# Designing a nanobody against a B3/B4 tRNA-binding domain

The target is a B3/B4 tRNA-binding domain-containing protein from Lactobacillales.

Target sequence: MTITKQANLEQAQLVTATFGFTNSKKDTAFWDTTLTPLLNEIEADLTLEQIRELPNITATKKAYKAVGLDAARHRPSSDSLLRRVVKGQGLYQINALVDVNNYLSLKLQLPIGSYDLAKIDGPISYQVAEEGAEYAGIGKGAINISHFPTLVDQQDAFGSPISDSTRAMIAPETTEAMLVVYAFGQSPAQLAAIEQTVKTVLQAAFNPEEITTEIIA

Starting nanobody, numbered sequentially along its chain: QVQLQESGGGLVQPGGSLRLSCTASESISSAFLMGWYRQISGKERELVARIDYYGTDTDYSDSVKGRFTITRDNTKNTVYLQMNSLKRGDTAVYYCNALIYDRGTLTFIWGQGTQVTVSS

Co-folded model of the target and the binder:
């Protein structure tokens, strides 16, 4: 699977991981030893005002503005997750993969999407969606993705750092996934650290036979 | 937007049974929790039964445990409530609910309700 980034996304980078796994309803050990401690740390140590100043949140918002997104309408998903945790609202327990995805997004403070690899067809382009573009949102019908940085396969757009599409959505029967860290303004050393963090967490959570990672800079 | 359509309500004698159905307008694979609530006249809406995406984690209010069974068929986009040994106190409007998650945002979706009346 080849991922090509279009030139108009100069500051946008990806760290991707593909892996096989068995999804489960809940990984209690992951929650108890890994996720809940991070949630408690965030709630204790961050304020809503401080979230606004986090380097990765700032870099993400700057990148959205550069492609013409209205920051007031399109809050990064990482920002939204952090704000929920800081307000003491916690995270909903969804399934093992989504819970790991949310952990990584909180830990890295970057938007992260996970996609059913069996639902992705052919080469992937990372590109800015045109004015008027839409895809099916989860529970929302068609949503306007104009100017979104988007992942597009041979069929259509399936992912973005802002909101998930139903097209390649993780389901209980999903056995192979692509996890995508949507990175912005990161140095090569920062991207390598992100890649290593993703590998370590996925290995511990799912013990896959193989994790294939890629940095698209 | 996802819409929920309840059916199966009606009039039944004490000790009788009813099966409620709730069908979603699109795939319920995005709904990590689905459930039934009821509103007894003059009271606030209360949880009756709740079921996770996998159909393995269920939660029942104490007043219905052992009498009601919730099941979920994701291939038909439908959740069911089998109500056995019905009592007059089960008379209420029953509402279907779906909880949908998208990257930290939870959306609550409600059906319009279906009346269940237990009367001789």
């Amino acid at each position: 699977m080849t991922i090509t980034k279009q030139a108009n996304l100069e500051q946008a980078q990806l760290v991707t991981a593909t892996f096989g796994f068995t999804n489960s309803k809940k990984d209690t050990a992951f929650w108890d030893t890994t996720l809940t401690p991070l949630l408690n740390e965030i709630e204790a140590d961050l304020t809503l005002e401080q979230i606004r100043e986090l380097p990765n949140i700032t870099a993400t918002k700057k990148a959205y503005k550069a492609v013409g997104l209205d920051a007031a309408r399109h809050r990064p998903s990482s920002d939204s997750l952090l704000r929920r945790v800081v307000k003491g609202q916690g995270l909903y327990q969804i399934n093992a993969l989504v819970d790991v995805n949310n952990y990584l997004s909180l830990k890295l403070q970057l938007p992260i999407g996970s996609y059913d690899l069996a639902k992705i067809d052919g080469p992937i382009s990372y590109q800015v969606a045109e004015e008027g573009a839409e895809y099916a949102g989860i529970g929302k019908g068609a949503i306007n993705i104009s100017h979104f940085p988007t992942l597009v396969d041979q069929q259509d757009a399936f992912g973005s750092p802002i909101s998930d599409s139903t097209r390649a959505m993780i389901a209980p029967e999903t056995t192979e996934a692509m996890l995508v860290v949507y990175a912005f303004g990161q140095s090569p050393a920062q991207l390598a650290a992100i890649e290593q963090t993703v590998k370590t967490v996925l290995q511990a959570a799912f013990n896959p036979e193989e994790i294939t990672t890629e940095i698209i800079a | 937007q996802v819409q929920l359509q309840e059916s199966g309500g009606g009039l039944v004698q004490p000790g009788g049974s009813l099966r409620l159905s709730c069908t979603a307008s699109e795939s319920i694979s995005s709904a990590f929790l689905m459930g039934w609530y009821r509103q007894i006249s003059g009271k606030e809406r209360e949880l009756v039964a709740r079921i996770d995406y996998y159909g393995t984690d269920t939660d029942y209010s104490d007043s219905v445990k052992g009498r009601f069974t919730i099941t979920r068929d994701n291939t038909k986009n439908t959740v069911y409530l089998q109500m056995n040994s019905l009592k007059r106190g089960d008379t209420a409007v029953y509402y279907c609910n779906a909880l949908i998650y998208d990257r930290g945002t939870l959306t609550f979706i409600w059906g319009q309700g279906t009346q269940v009346t237990v009367s001789s």

Every structure and binding outcome here is a computational prediction, and none has been measured.

## 1. p.Ile100Asp

We begin in the nanobody's CDR3 loop with p.Ile100Asp, which is predicted to weaken binding. A hydrophobic side chain becomes a charged one, but neither design settles into a reliable pose, so contacts cannot tell us why. The starting design remains the incumbent, our best so far.

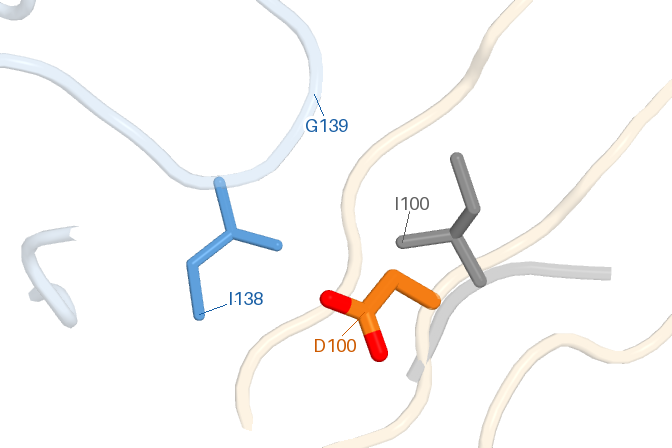
Here is p.Ile100Asp near target Ile138 and Gly139, with the old side chain gray, the new one orange and target residues blue. Throughout, dashed lines are the polar contacts of just the one model drawn; the text goes by what most predictions agree on, which may be fewer bonds.

## 2. p.Ser30Val

With p.Ser30Val, in CDR1, we get a variant that is expected to be a stronger binder. A credible pose now emerges, although the valine itself makes no persistent contact with the target. Its benefit may be indirect, perhaps through the shape of the loop. This becomes the incumbent.

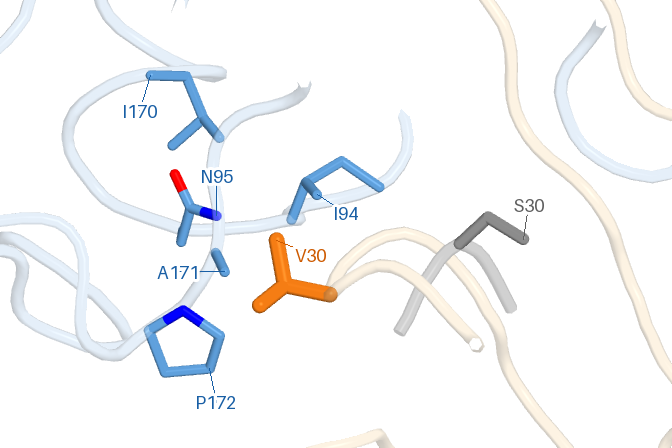
This shows p.Ser30Val with target Ile94, Asn95 and Ile170 to Pro172, the old binder overlaid on the new pose.

## 3. p.Ser27Tyr/p.Tyr54Phe/p.Asp102Glu/p.Arg103Gly

Spanning all three loops, p.Ser27Tyr/p.Tyr54Phe/p.Asp102Glu/p.Arg103Gly is predicted to weaken binding greatly. Look at what the incumbent has. Its Asp102 forms a salt bridge with target Lys140, while its Arg103 forms one with target Asp164 and hydrogen-bonds to target Tyr115 and the Ser160 backbone. Binder Tyr54 rests against target Lys25 and Pro172, and binder Ser27 has no lasting contact.

The variant has no dependable pose. Losing the arginine's network is a plausible cause, but we cannot separate the substitutions, and none is kept.

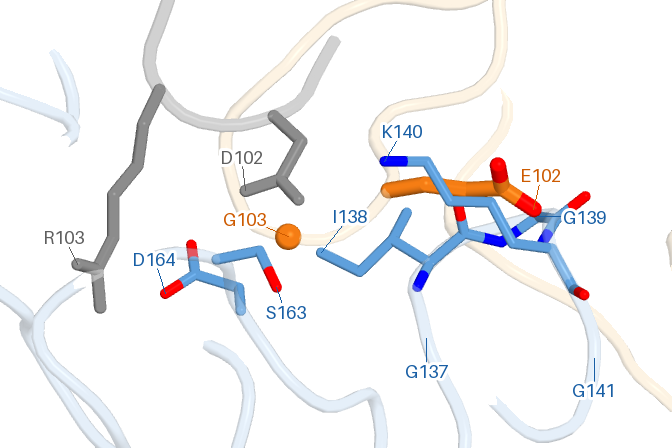
Here p.Arg103Gly and p.Asp102Glu are placed on the earlier pose, near target Lys140, Ser163 and Asp164.

## 4. p.Ser29Asp

Back in CDR1, p.Ser29Asp is predicted to leave binding about the same. The serine only grazes target Met169, and the aspartate finds no regular partner, so there seems little to lose or gain. The incumbent stays.

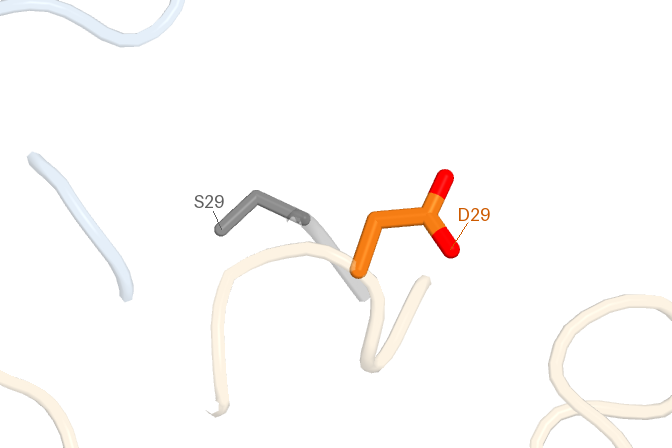
This is p.Ser29Asp, with the old binder overlaid on the new pose and no target residue close enough to draw.

## 5. p.Ser27Leu

The nearby p.Ser27Leu gives a variant expected to bind about as well as the incumbent. Neither side chain engages the target consistently, so the added hydrophobic surface apparently goes unused. Binder Asp102 loses its packing against target Asp164, at no evident cost. We keep the serine.

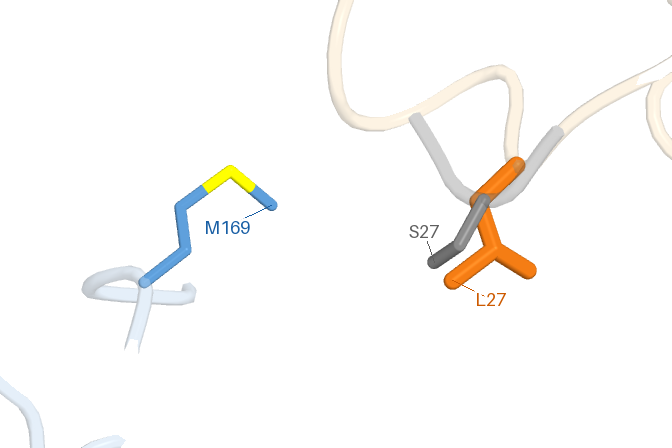
Here p.Ser27Leu is drawn with target Met169.

## 6. p.Leu106Val

Shortening a CDR3 side chain, p.Leu106Val is predicted to strengthen binding. The leucine lies against target Arg84 and Tyr92, whereas the valine keeps only Tyr92. Binder Ile100 also leaves target Gly139. Those losses don't explain a gain, though a compact, beta-branched residue may suit the loop better. Val106 joins the incumbent.

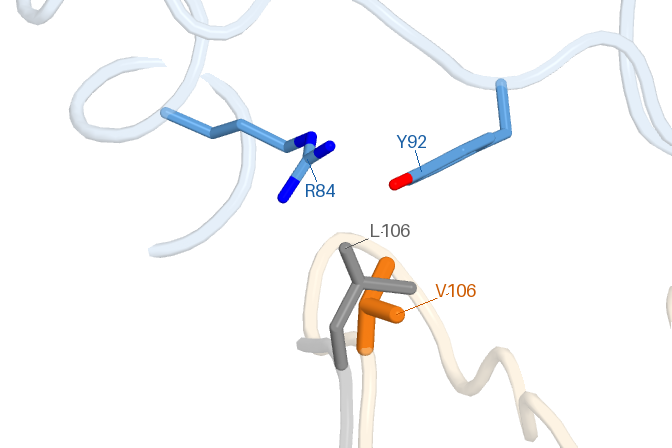
This shows p.Leu106Val beside target Arg84 and Tyr92.

## 7. p.Phe32Tyr

Add a hydroxyl in CDR1, with p.Phe32Tyr, and the variant is expected to be a weaker binder. The phenylalanine nestles against target Tyr92 and Ile94, while the tyrosine merely brushes target Ile138 and Gly139. Binder Tyr101 gains contact with target Arg84, Leu91 and Tyr92, but binder Val30 loses target Ile138 and Met169, and binder Thr56 loses its hydrogen bond to target Lys25. Perhaps the hydroxyl fits poorly on that hydrophobic patch and displaces the ring. Phe32 stays.

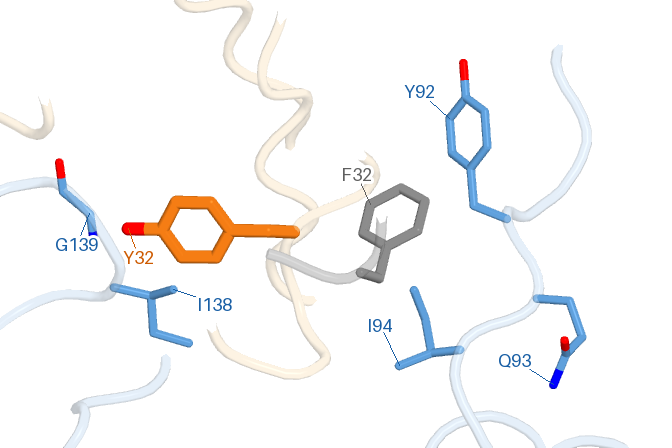
Here p.Phe32Tyr appears with target Tyr92, Gln93, Ile94, Ile138 and Gly139.

## 8. p.Ser29Pro/p.Val30Ile/p.Ala31Gly/p.Asp52Asn

The combination p.Ser29Pro/p.Val30Ile/p.Ala31Gly/p.Asp52Asn is predicted to strengthen binding. In CDR1, Pro29 sits against target Ile138 and Met169, which Val30 previously covered, and Ile30 reaches target Ile170, Ala171 and Pro172. Gly31 lightly touches target Ile94 and Asn95, where alanine had no steady partner. In CDR2, Asn52 gives up the aspartate's salt bridge to target Lys25, retaining only a glancing contact.

Elsewhere, binder Phe32 moves from target Tyr92 and Ile94 to Ile138, while binder Leu33 picks up target Ile94 and binder Arg50 picks up target Tyr92. Broader hydrophobic coverage may outweigh the lost charge pair, but no single substitution can take the credit. All four carry forward.

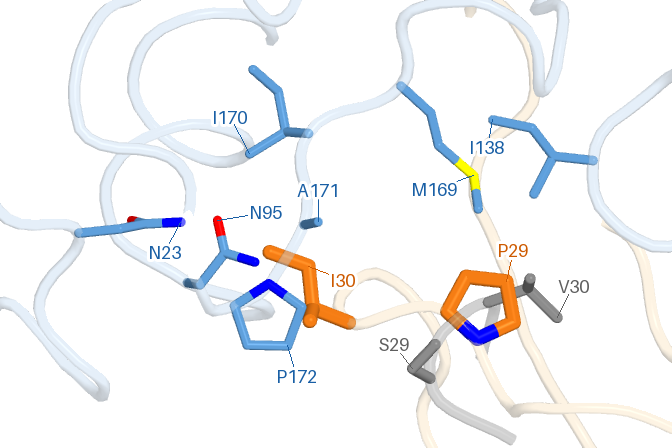
This shows p.Val30Ile and p.Ser29Pro near target Ile138 and Met169 to Pro172, the old binder overlaid on the new pose.

## 9. p.Tyr101Gly

Binding is predicted to weaken sharply with p.Tyr101Gly. This CDR3 tyrosine lies among target Leu81, Leu91, Tyr92 and Ile94, and hydrogen-bonds to the target's Tyr92 backbone. Glycine keeps none of that, and binder Arg103 also loses its packing with target Pro161 and Ile162. The ring probably both fills a hydrophobic hollow and steadies the loop, so the incumbent stands.

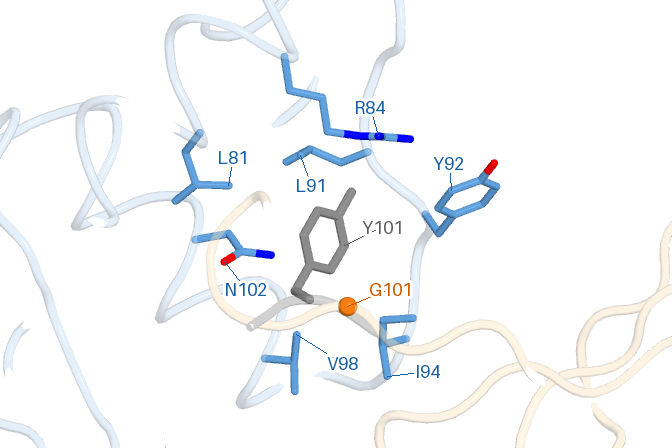
Here p.Tyr101Gly is seen among target Leu81, Leu91, Tyr92, Ile94, Val98 and Asn102.

## 10. p.Gly31Ala/p.Arg50Gly/p.Arg103Thr/p.Gly104Val

The variant p.Gly31Ala/p.Arg50Gly/p.Arg103Thr/p.Gly104Val is expected to be a much weaker binder. Its Ala31 loses a light touch on target Ile94 and Asn95, Gly50 loses target Tyr92, and the pose shifts. Binder Thr103 makes hydrogen bonds, including to target Asp164, but cannot reproduce the arginine's salt bridge. Binder Val104 meets target Pro161 to Ser163 and Tyr182, while binder Pro29 and Ile30 lose target Ile138 and Ile170, respectively.

The new contacts apparently fail to replace the old, though we cannot blame any one substitution. All are dropped.

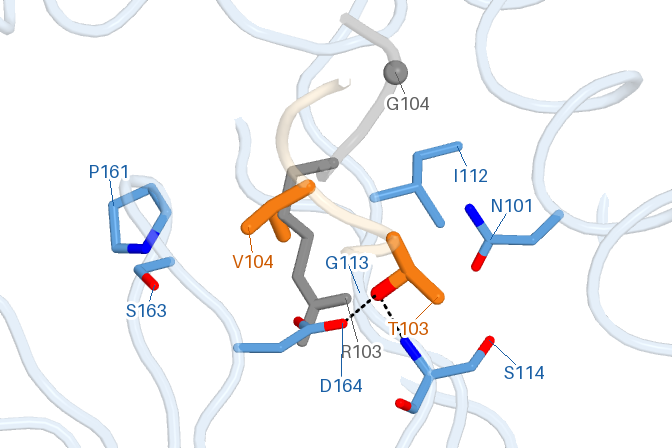
This shows p.Arg103Thr and p.Gly104Val near target Asn101, Gly113, Pro161 and Asp164, the old binder overlaid on the new pose.

## 11. p.Gly104Arg

On its own, p.Gly104Arg is predicted to weaken binding severely. The CDR3 glycine just skims the target helix bearing Ser77, Ser80 and Leu81. Arginine presses against target Ser77, Leu81 and Ser105 and hydrogen-bonds to target Asn102. However, binder Tyr101 trades target Leu81 for Val98, and binder Pro29 loses target Ile138. I infer that this spot has little room, or needs glycine's backbone flexibility. Gly104 remains.

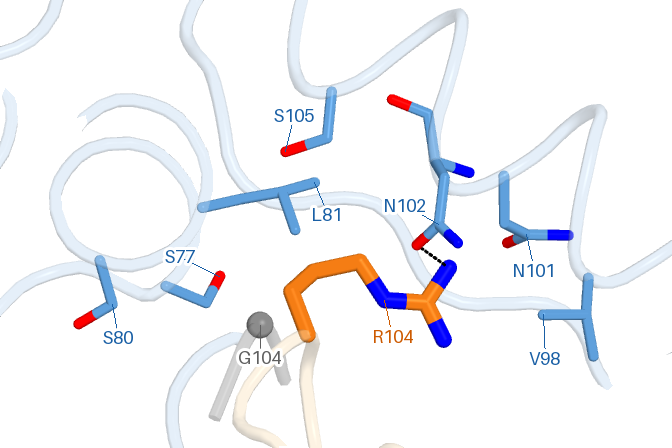
Here p.Gly104Arg is drawn with target Ser77, Ser80, Leu81, Asn102 and Ser105.

## 12. p.Tyr54Thr

In CDR2, p.Tyr54Thr yields what is expected to be a far weaker binder. The tyrosine leans on target Lys25, and an aromatic face suits the long hydrocarbon stretch of a lysine. Threonine seems too short to reach the target, and binder Thr56 loses target Lys25 too. We retain Tyr54.

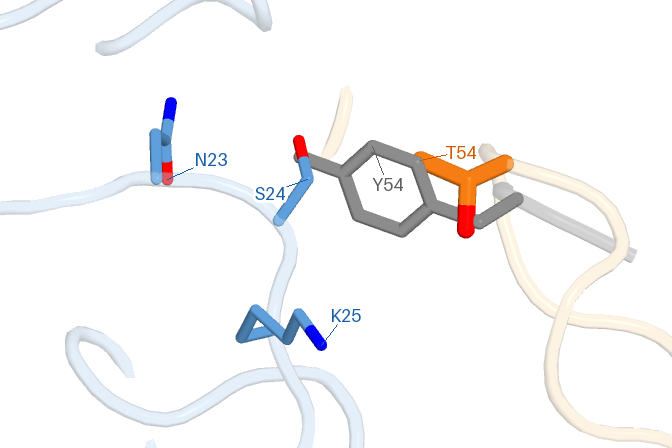
This shows p.Tyr54Thr beside target Asn23, Ser24 and Lys25.

## 13. p.Leu99Asn

At the start of CDR3, p.Leu99Asn is predicted to weaken binding substantially. Like leucine, asparagine contacts target Tyr92, and it even adds a hydrogen bond. Binder Ile100 gains target Gly139, and binder Thr105 bonds to target Ser80. But binder Gln1, Ile30 and Leu33 lose target Lys140, Ile170 and Ile94, respectively. The leucine may support the neighboring hydrophobic contacts in a way a polar amide cannot. The incumbent holds.

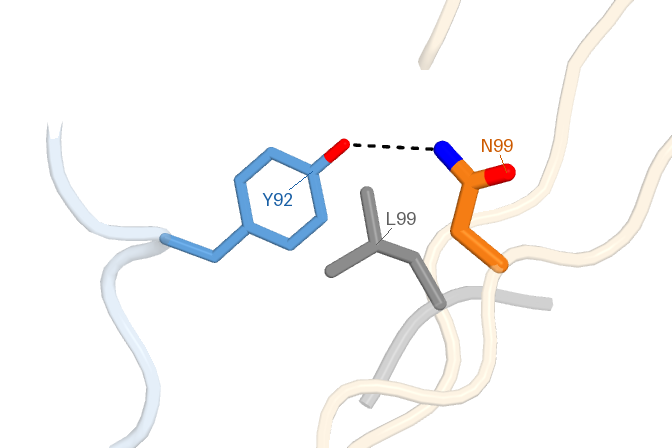
Here p.Leu99Asn is shown with target Tyr92.

## 14. p.Asp57Ser

Removing a CDR2 charge with p.Asp57Ser is predicted to strengthen binding. The aspartate's salt bridge to target Lys26 gives way to a serine hydrogen bond with target Gln93. Binder Asn52 now bonds to the backbone of target Ile94, the backbone of binder Ile30 bonds to target Asn95, and binder Tyr54 contacts that same asparagine. Packing with target Lys25 and between binder Gln1 and target Lys140 is lost.

The small, neutral side chain may let the loops settle along the target's Gln93 to Asn95 stretch. This variant is the new incumbent.

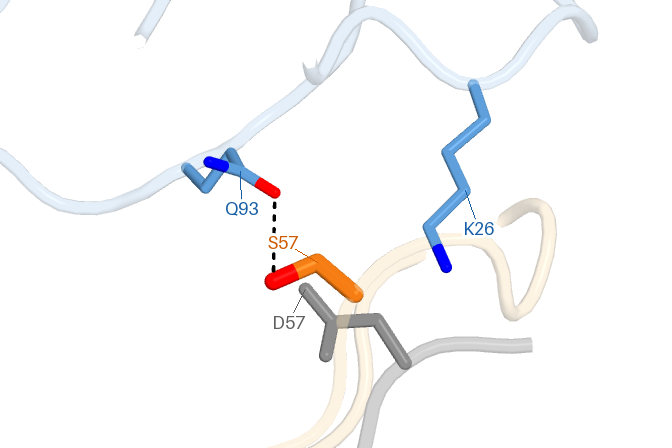
This shows p.Asp57Ser with target Lys26 and Gln93.

## 15. p.Leu99Pro

With p.Leu99Pro, the design is expected to be a much weaker binder. Proline loses the leucine's contact with target Tyr92, and binder Ile30 loses its hydrogen bond to target Asn95 and its packing with target Ile170 and Ala171. Proline may distort the backbone, but notice that asparagine here also disturbs CDR1. Leucine's shape and hydrophobicity probably both matter, and it stays.

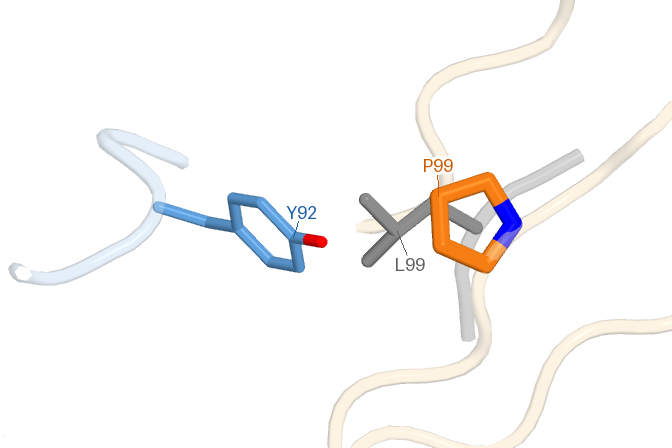
Here p.Leu99Pro is drawn beside target Tyr92.

## 16. p.Tyr101His

The ring swap p.Tyr101His is predicted to make little difference to binding. In this incumbent, the tyrosine touches target Ile94, Val98 and Asn102, with a hydrogen bond to the last. Histidine keeps only Ile94. Set beside the glycine result, this suggests that having a ring here matters more than that hydrogen bond. Tyr101 is retained.

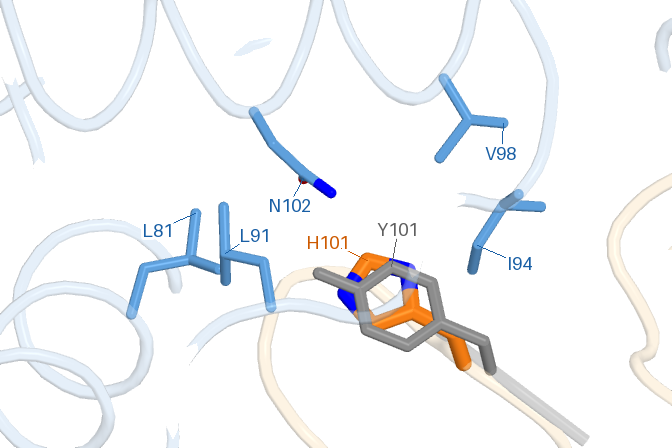
This shows p.Tyr101His among target Leu81, Leu91, Ile94, Val98 and Asn102.

## 17. p.Arg50Val

In CDR2, p.Arg50Val is predicted to weaken binding. The arginine lies against target Tyr92, where its long chain and flat, charged tip could suit the aromatic ring. Valine appears unable to reach. Binder Tyr101 gains target Tyr92, but binder Ser57 loses its hydrogen bond to target Gln93. Arg50 stays.

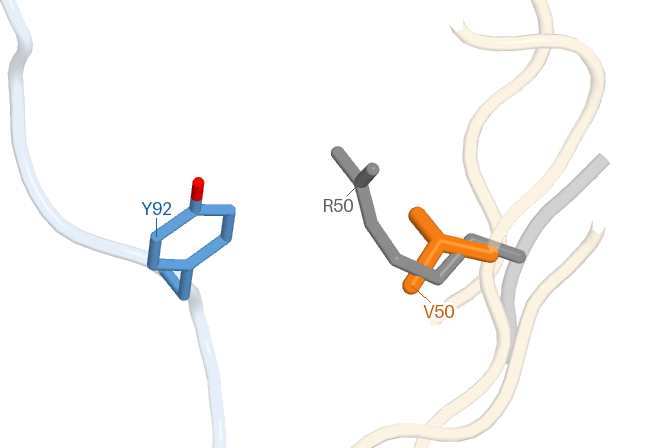
Here p.Arg50Val appears with target Tyr92.

## What the predictions favor

The best design overall is variant 14, which differs from the start by p.Ser29Pro/p.Ser30Ile/p.Ala31Gly/p.Asp52Asn/p.Asp57Ser/p.Leu106Val. It has a confidently modelled interface and is expected to be a far stronger binder than the starting nanobody.

Final sequence: QVQLQESGGGLVQPGGSLRLSCTASESIPIGFLMGWYRQISGKERELVARINYYGTSTDYSDSVKGRFTITRDNTKNTVYLQMNSLKRGDTAVYYCNALIYDRGTVTFIWGQGTQVTVSS

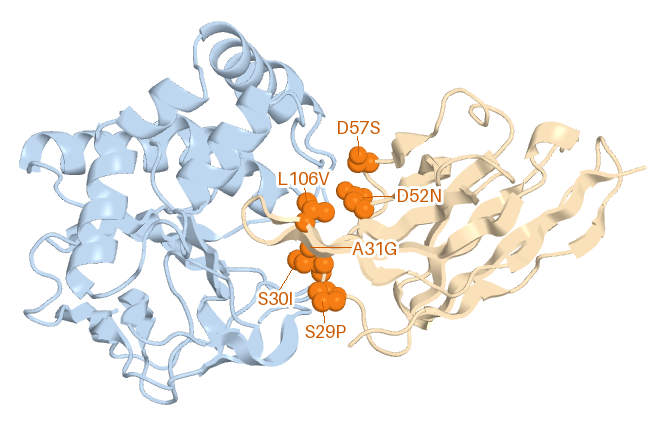
The whole final complex has the target in pale blue, the binder in pale orange and side chains that differ from the start as orange spheres.

So what does this target want? The predictions favor surrounding its Tyr92 with the binder's hydrophobic Leu33, Leu99 and compact Val106, plus the long Arg50. They favor a ring at binder position 101, tyrosine or histidine, against target Ile94. In CDR1, nonpolar Pro29 and Phe32 cover target Ile138, and Ile30 covers target Ile170 to Pro172.

In CDR2, the favored design offers neutral hydrogen-bonding residues, Asn52 and Ser57, to target Gln93 and the Ile94 backbone, with the large Tyr54 beside target Asn23, Ser24 and Asn95. Its salt bridges come from CDR3, pairing Asp102 with target Lys140 and Arg103 with target Asp164, although neither binder residue is varied alone.

On the binder, the predictions argue against bulk at 104, asparagine or proline at 99, a hydroxyl on Phe32, aspartate at 100, and small side chains at 50, 54 or 101. Above all, they discourage winning a new local contact at the expense of the packing in neighboring loops.